Student: The target is a DUF4192 family protein from Streptomyces, possibly just one domain of it.

Target sequence: MTIEVEARMRLIDVEIDRYDWSTFECGCGKTAAHLADDLRLLAEAQSREGARALRIDDHALIQSFPQEPAVPVAAVLMAALSGDLAVGARVVCLDLLLRLVDTDDEDSAETCQSIARQGLWGLYRDLWSNTHPDLVIYAYLVLRVIETDEERLRTYRDSGRIQLPDHLAD

Starting binder, an 80-residue minibinder: PNPELREIVRLGREHPENRPYYLYELRKAIRRAFAEEMRAKGQSFEPDPSLSPAENKANRYAYHHEHQREYEELVRKYLP

How does the binder sit?

Tutor: All structures here are computed, and every statement about binding is a prediction from a modeled interface, not a measurement. The binder uses its second and third helices. On helix 2, P20, Y21 and Y24 rest on a helical face of the target that includes L98, Y138, L141 and L168, while R31 reaches target D102 and D104. Helix 3 lies along the target loop from I62 to Q67, and its K57 pairs with target D105.

Student: Binder Y71, on helix 3, rests against target Q63. What does Y71I do?

Tutor: Predicted affinity falls sharply. I71 still touches Q63, but contacts shift along helix 2, where binder R31 loses its hydrogen bond to the target D102 backbone. A branched side chain may be a poor replacement for a flat ring here.

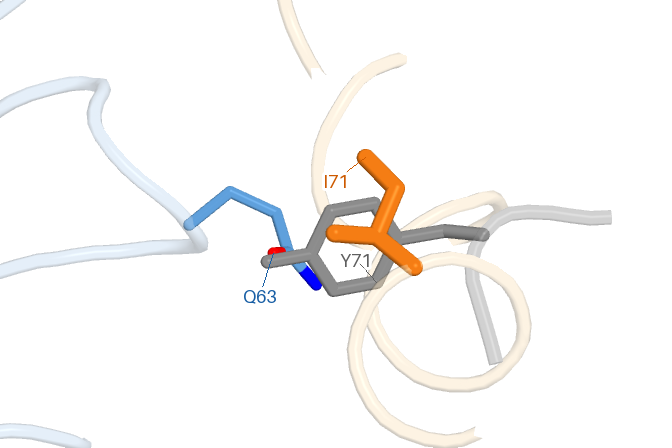
Y71I near target Q63, with the old binder laid onto the new pose; in close-ups the old side chain is gray, the new one orange and target residues blue. Only one of the repeated predictions is pictured each time, with dashes for its possible hydrogen bonds; some don't hold up in repeat predictions, and the text doesn't count them.

Student: Binder P20, early in helix 2, sits on target D134, I137 and Y138. What about P20R?

Tutor: Predicted affinity is far lower. The mutant has no reliable pose, so its contacts cannot explain why. Possibly a long, charged side chain does not fit where compact proline does.

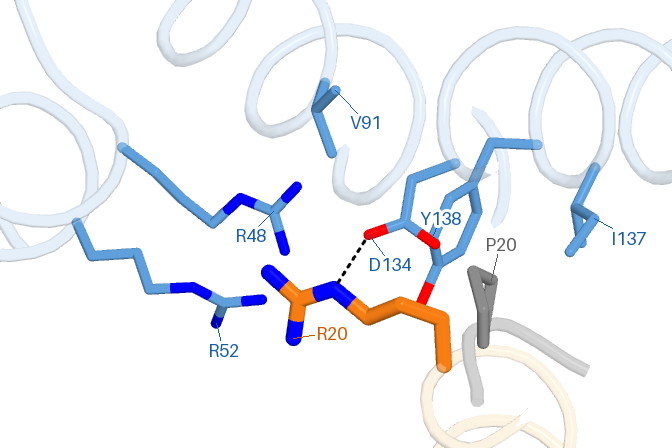
P20R with target R48, R52, D134, I137 and Y138.

Student: On helix 3, binder H65 touches target G27 and I62. How does H65Y fare?

Tutor: Predicted affinity is about the same. Y65 makes no consistent contact with the target, while binder Y61 trades target Q67 for P66. The histidine's contacts seem dispensable, and the starting design remains the running best.

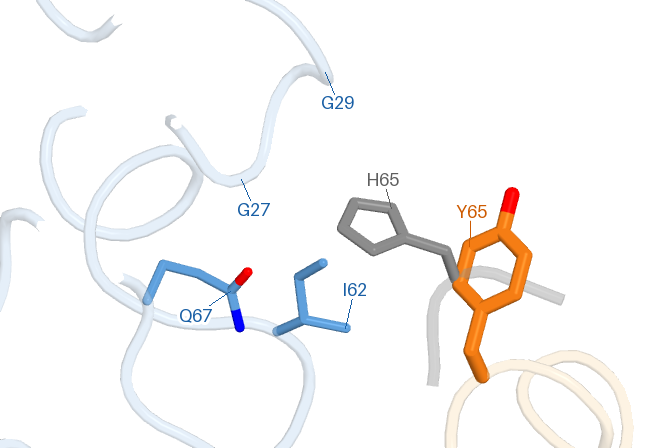
H65Y with target G27, G29, I62 and Q67.

Student: Binder K28, on helix 2, only grazes target D102. What happens with K28Y?

Tutor: It is predicted to destabilize the complex. Y28 lies against D102 and hydrogen-bonds to it, but binder Y24 loses its packing on target L141, and binder R31 its packing on target D104. The ring may gain its contact at its neighbors' expense.

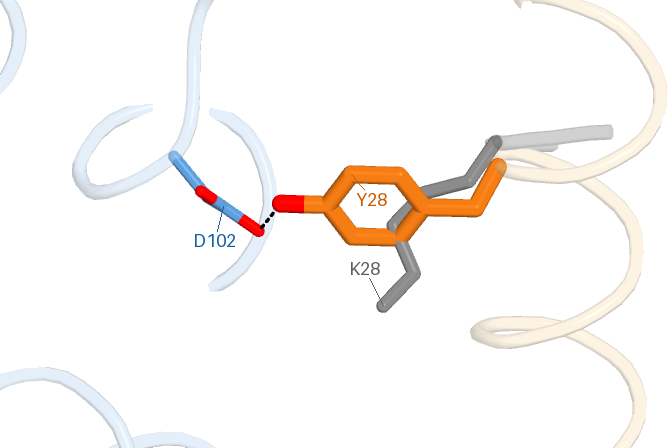
K28Y beside target D102.

Student: Back at binder Y71, against target Q63, what does Y71F give?

Tutor: Predicted affinity hardly moves. F71 rests on Q63 as tyrosine does. Taken with isoleucine, this suggests that the ring matters and the hydroxyl adds little.

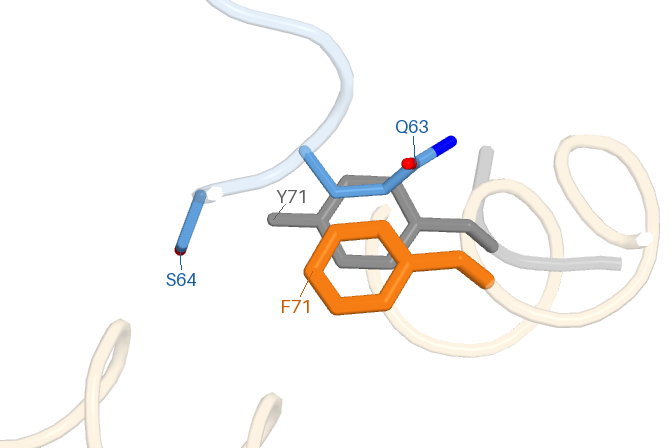
Y71F with target Q63 and S64.

Student: Binder Y24, on helix 2, lies on target L98 and L141 and hydrogen-bonds to D102. And Y24I?

Tutor: There is a large fall in predicted affinity. I24 keeps both leucine contacts but cannot bond to D102, and binder R31 loses its hold on target D102 and D104. Tyrosine probably suits this spot because its ring covers a nonpolar patch while its hydroxyl reaches the acidic edge.

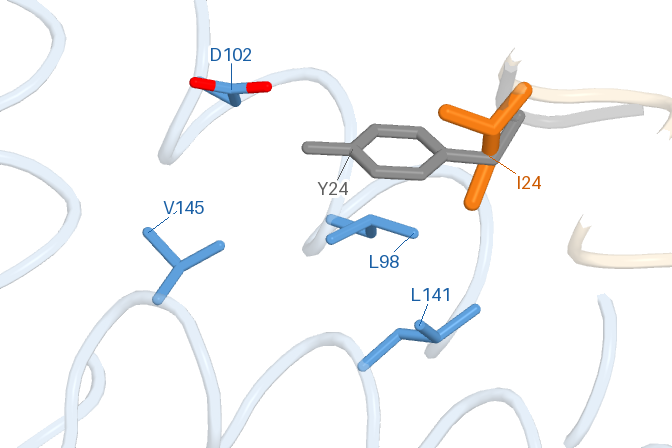
Y24I with target L98, D102, L141 and V145.

Student: Binder Y61, on helix 3, leans on target F65 and Q67. What comes of Y61R?

Tutor: Predicted affinity rises, and this mutant becomes the running best. R61 keeps both contacts and adds a salt bridge to target E68. Arginine's long stem and flat end can pack much as a ring does, and its charge likely suits the nearby acid.

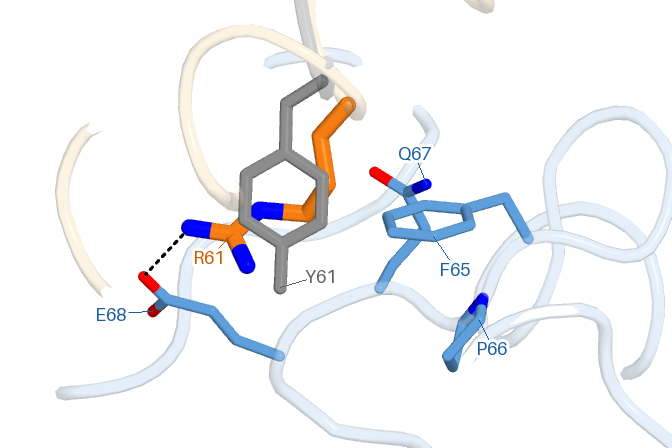
Y61R with target F65, P66, Q67 and E68.

Student: In that design, binder Q68 on helix 3 touches target I62. Does Q68M change anything?

Tutor: Predicted affinity stays about level, so the substitution is not kept. M68 also touches I62. Binder H65 and H67 gain hydrogen bonds to the target loop, while binder R31 loses one to target S64. A more hydrophobic side chain brings no evident benefit.

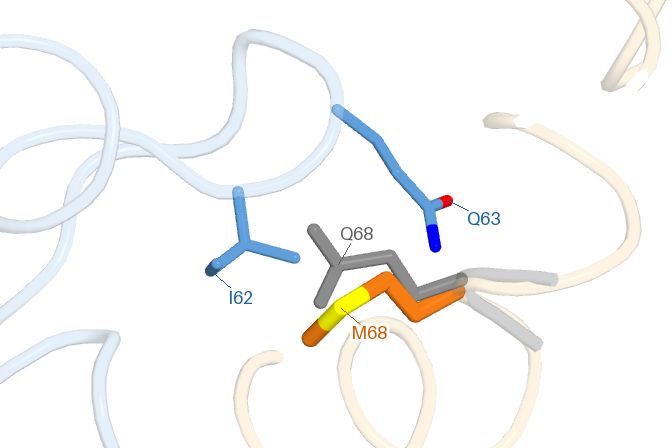
Q68M with target I62 and Q63.

Student: Binder R31 hydrogen-bonds to target S64 and the D102 backbone, and forms a salt bridge with D104. What about R31Q?

Tutor: Predicted affinity is essentially unchanged, and R31 stays. Q31 only rests against S64, so those polar links appear expendable, perhaps because water competes for them. That also cautions against blaming the falls with Y71I and Y24I on R31's lost contacts alone.

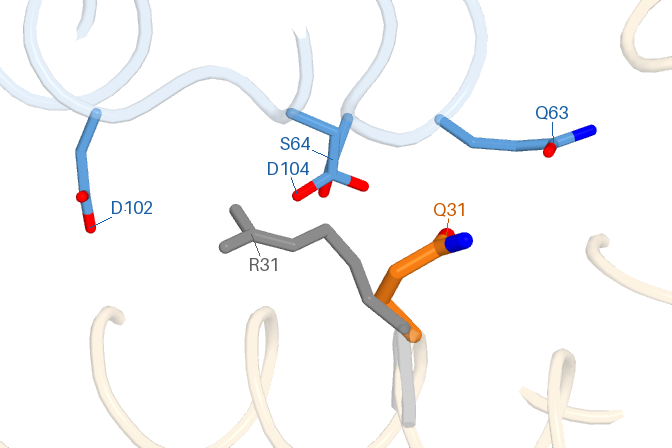
R31Q with target Q63, S64, D102 and D104.

Student: Binder R61 lies on target F65 and Q67 and pairs with E68. How does R61F compare?

Tutor: Predicted affinity is lower. F61 keeps the packing but has no salt bridge, and binder K57 slips off target F65. As with tyrosine, a ring seems to offer less than a side chain that both packs and carries a positive charge.

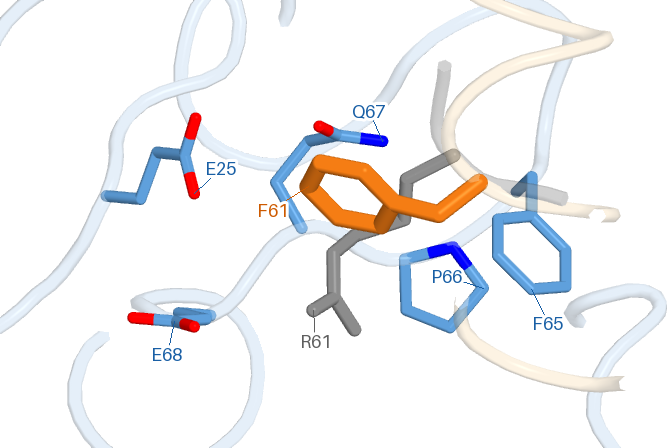
R61F with target F65, P66, Q67 and E68.

Student: Binder H64, on helix 3, touches target I62, Q63 and F65, with hydrogen bonds to Q63. What does H64N do?

Tutor: It is predicted to stabilize the complex, and joins Y61R in the running best. N64 gives up some packing, but keeps the bond from its own backbone to Q63 and gains one to the I62 backbone. Binder Q68 now bonds to target Q63, and binder R61 exchanges its salt bridge with target E68 for a bond to the P66 backbone. The smaller amide may let the helix meet the loop's backbone more closely.

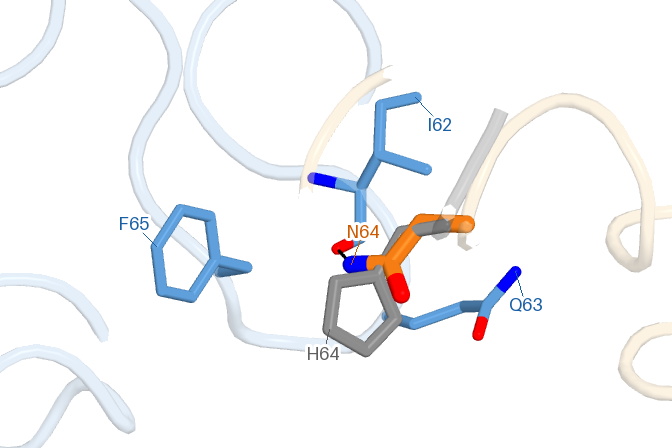
H64N with target I62, Q63 and F65.

Student: Binder K57 touches target F65 and now forms salt bridges with D105 and D107. What follows from K57E?

Tutor: Predicted affinity falls steeply. E57 still touches F65, but the salt bridges are gone and its negative charge sits near D105. Binder N64 also loses its bond to target I62. Turning attraction into repulsion is the likely cause.

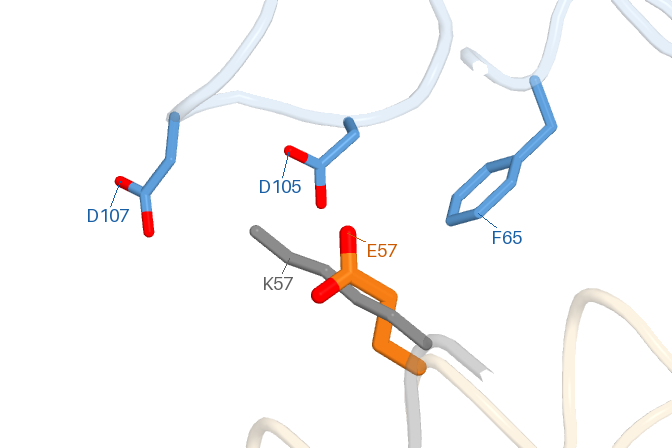
K57E with target F65, D105 and D107.

Student: Binder R60, on the same helix, also lies against target F65. And R60L?

Tutor: That mutant has lower predicted affinity. L60 still meets F65, but the bond from binder N64 to the target I62 backbone disappears. Arginine's reach or charge may help seat the helix, though the contacts do not settle this.

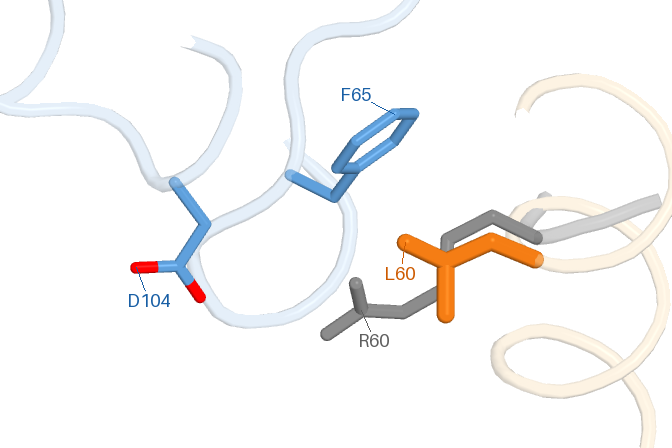
R60L with target F65 and D104.

Student: Return to binder P20, on target D134, I137 and Y138. How does P20E do?

Tutor: Predicted affinity falls. E20 forms salt bridges with target R48 and R52 and hydrogen-bonds to Y138, but it leaves I137 and comes near the acidic D95 and D134. Binder Y24 also loses its bond to target D102. The new pairings apparently do not repay the repulsion and the loss of proline's fit.

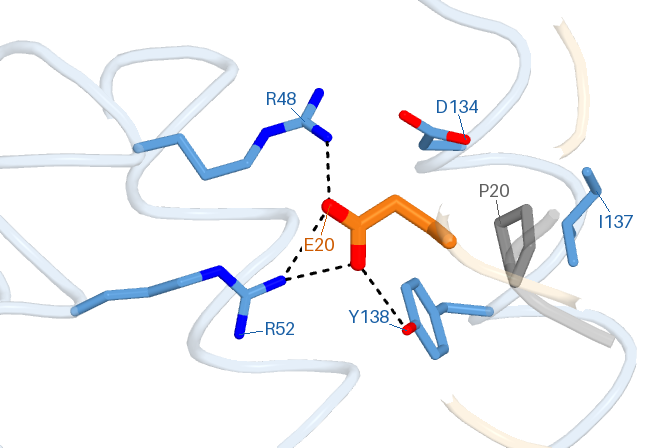
P20E with target R48, R52, D134, I137 and Y138.

Student: Binder F34, on helix 2, scarcely reaches target Q63. What is the effect of F34L?

Tutor: Predicted affinity holds about steady. L34 settles against Q63, and binder H65 gains a hydrogen bond to the target G27 backbone, but these contacts seem peripheral. The running best keeps F34.

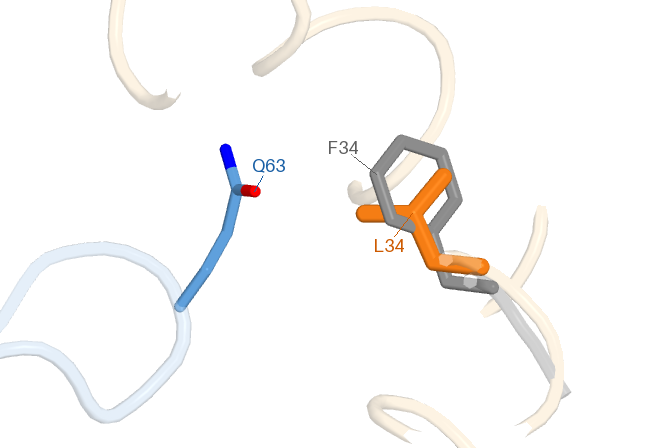
F34L beside target Q63.

Student: What if binder P20, on that same D134, I137 and Y138 patch of the target, undergoes P20L?

Tutor: The substitution is predicted to destabilize the complex. L20 touches target R48, D134 and Y138 but misses I137. Binder R19 comes near the like-charged R48, and binder R27 loses its packing on target R99. Since positive, negative and nonpolar replacements all do worse, proline's small, rigid shape is probably what counts.

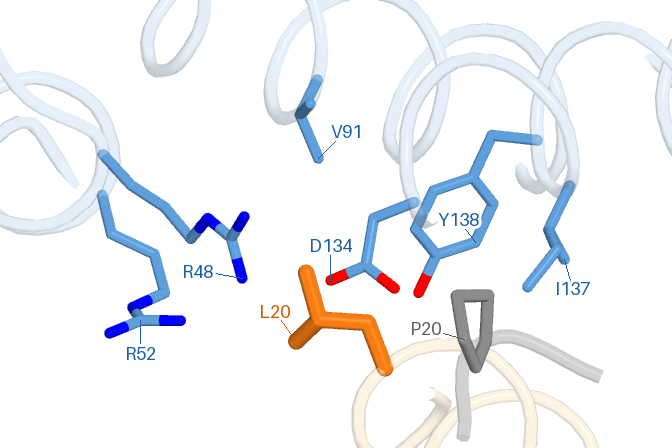
P20L with target R48, R52, D134, I137 and Y138.

Student: Binder R61 now rests on target F65 and Q67 and bonds to the P66 backbone. What about R61Q?

Tutor: Predicted affinity is much lower. Q61 hydrogen-bonds to Q67 but loses the packing and the bond to P66. Polarity alone seems insufficient: the rings supply packing, glutamine a hydrogen bond, and arginine does both while carrying a charge.

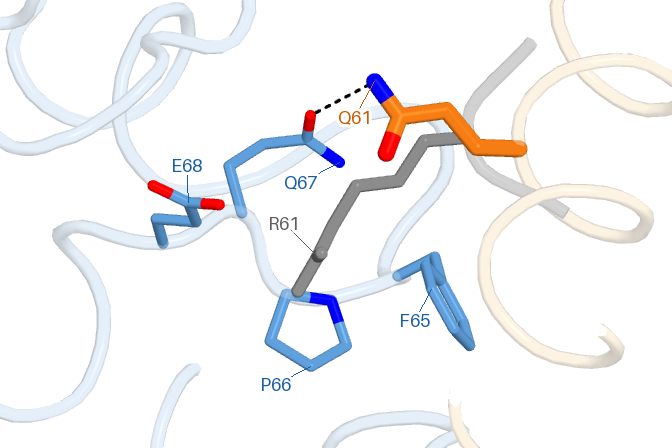
R61Q with target F65, P66, Q67 and E68.

Student: Binder Y71 still rests on target Q63. How does Y71L turn out?

Tutor: Predicted affinity falls a long way. L71 touches Q63, but binder N64 loses its bond to target I62 and its packing on Q63, and binder Q68 loses its bond to Q63. With both branched residues faring badly and phenylalanine tolerated, an aromatic ring likely helps hold this end of the interface in place.

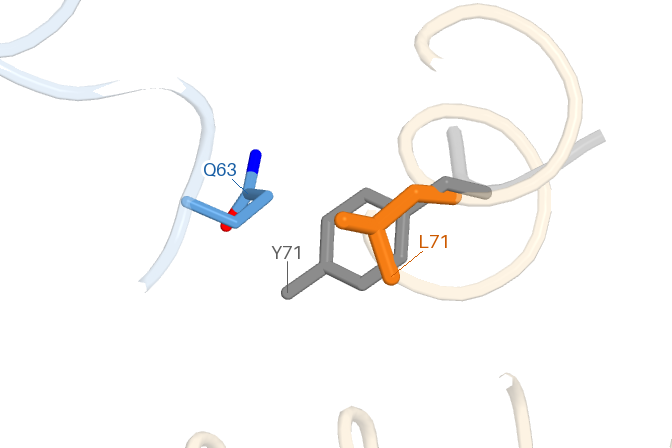
Y71L beside target Q63.

Student: Which design is best overall?

Tutor: The one carrying Y61R and H64N. Its predicted affinity is far higher than the starting design's, and its interface is modeled with confidence.

Final sequence: PNPELREIVRLGREHPENRPYYLYELRKAIRRAFAEEMRAKGQSFEPDPSLSPAENKANRRAYNHEHQREYEELVRKYLP

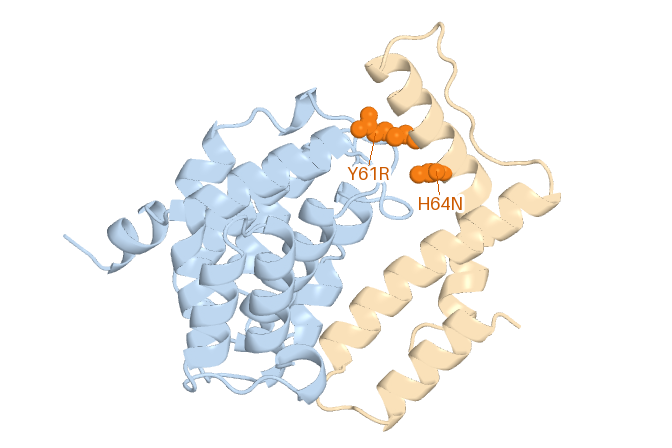
The final complex, with the target pale blue, the binder pale orange and the side chains changed from the start as orange spheres.

Student: So what does this target want from a binder?

Tutor: On helix 2, the predictions favor a compact proline at 20, against target I137 and Y138, and a tyrosine at 24 that spans the target's L98 and L141 patch and bonds to D102.

On helix 3, they favor a positive charge at 57, facing target D105 and D107, and arginines at 60 and 61 around target F65. They also favor a small amide, asparagine, at 64 to bond with the loop's backbone, and an aromatic ring at 71 against target Q63. Binder positions 31, 34, 65 and 68 each tolerate the one substitution tried.

The predictions argue against larger side chains at 20, tyrosine at 28, an acid at 57, trading arginine for leucine at 60 or for a neutral residue at 61, and branched aliphatic residues in place of the rings at 24 and 71. Added contacts alone are a poor guide, since they can come at the cost of neighboring ones.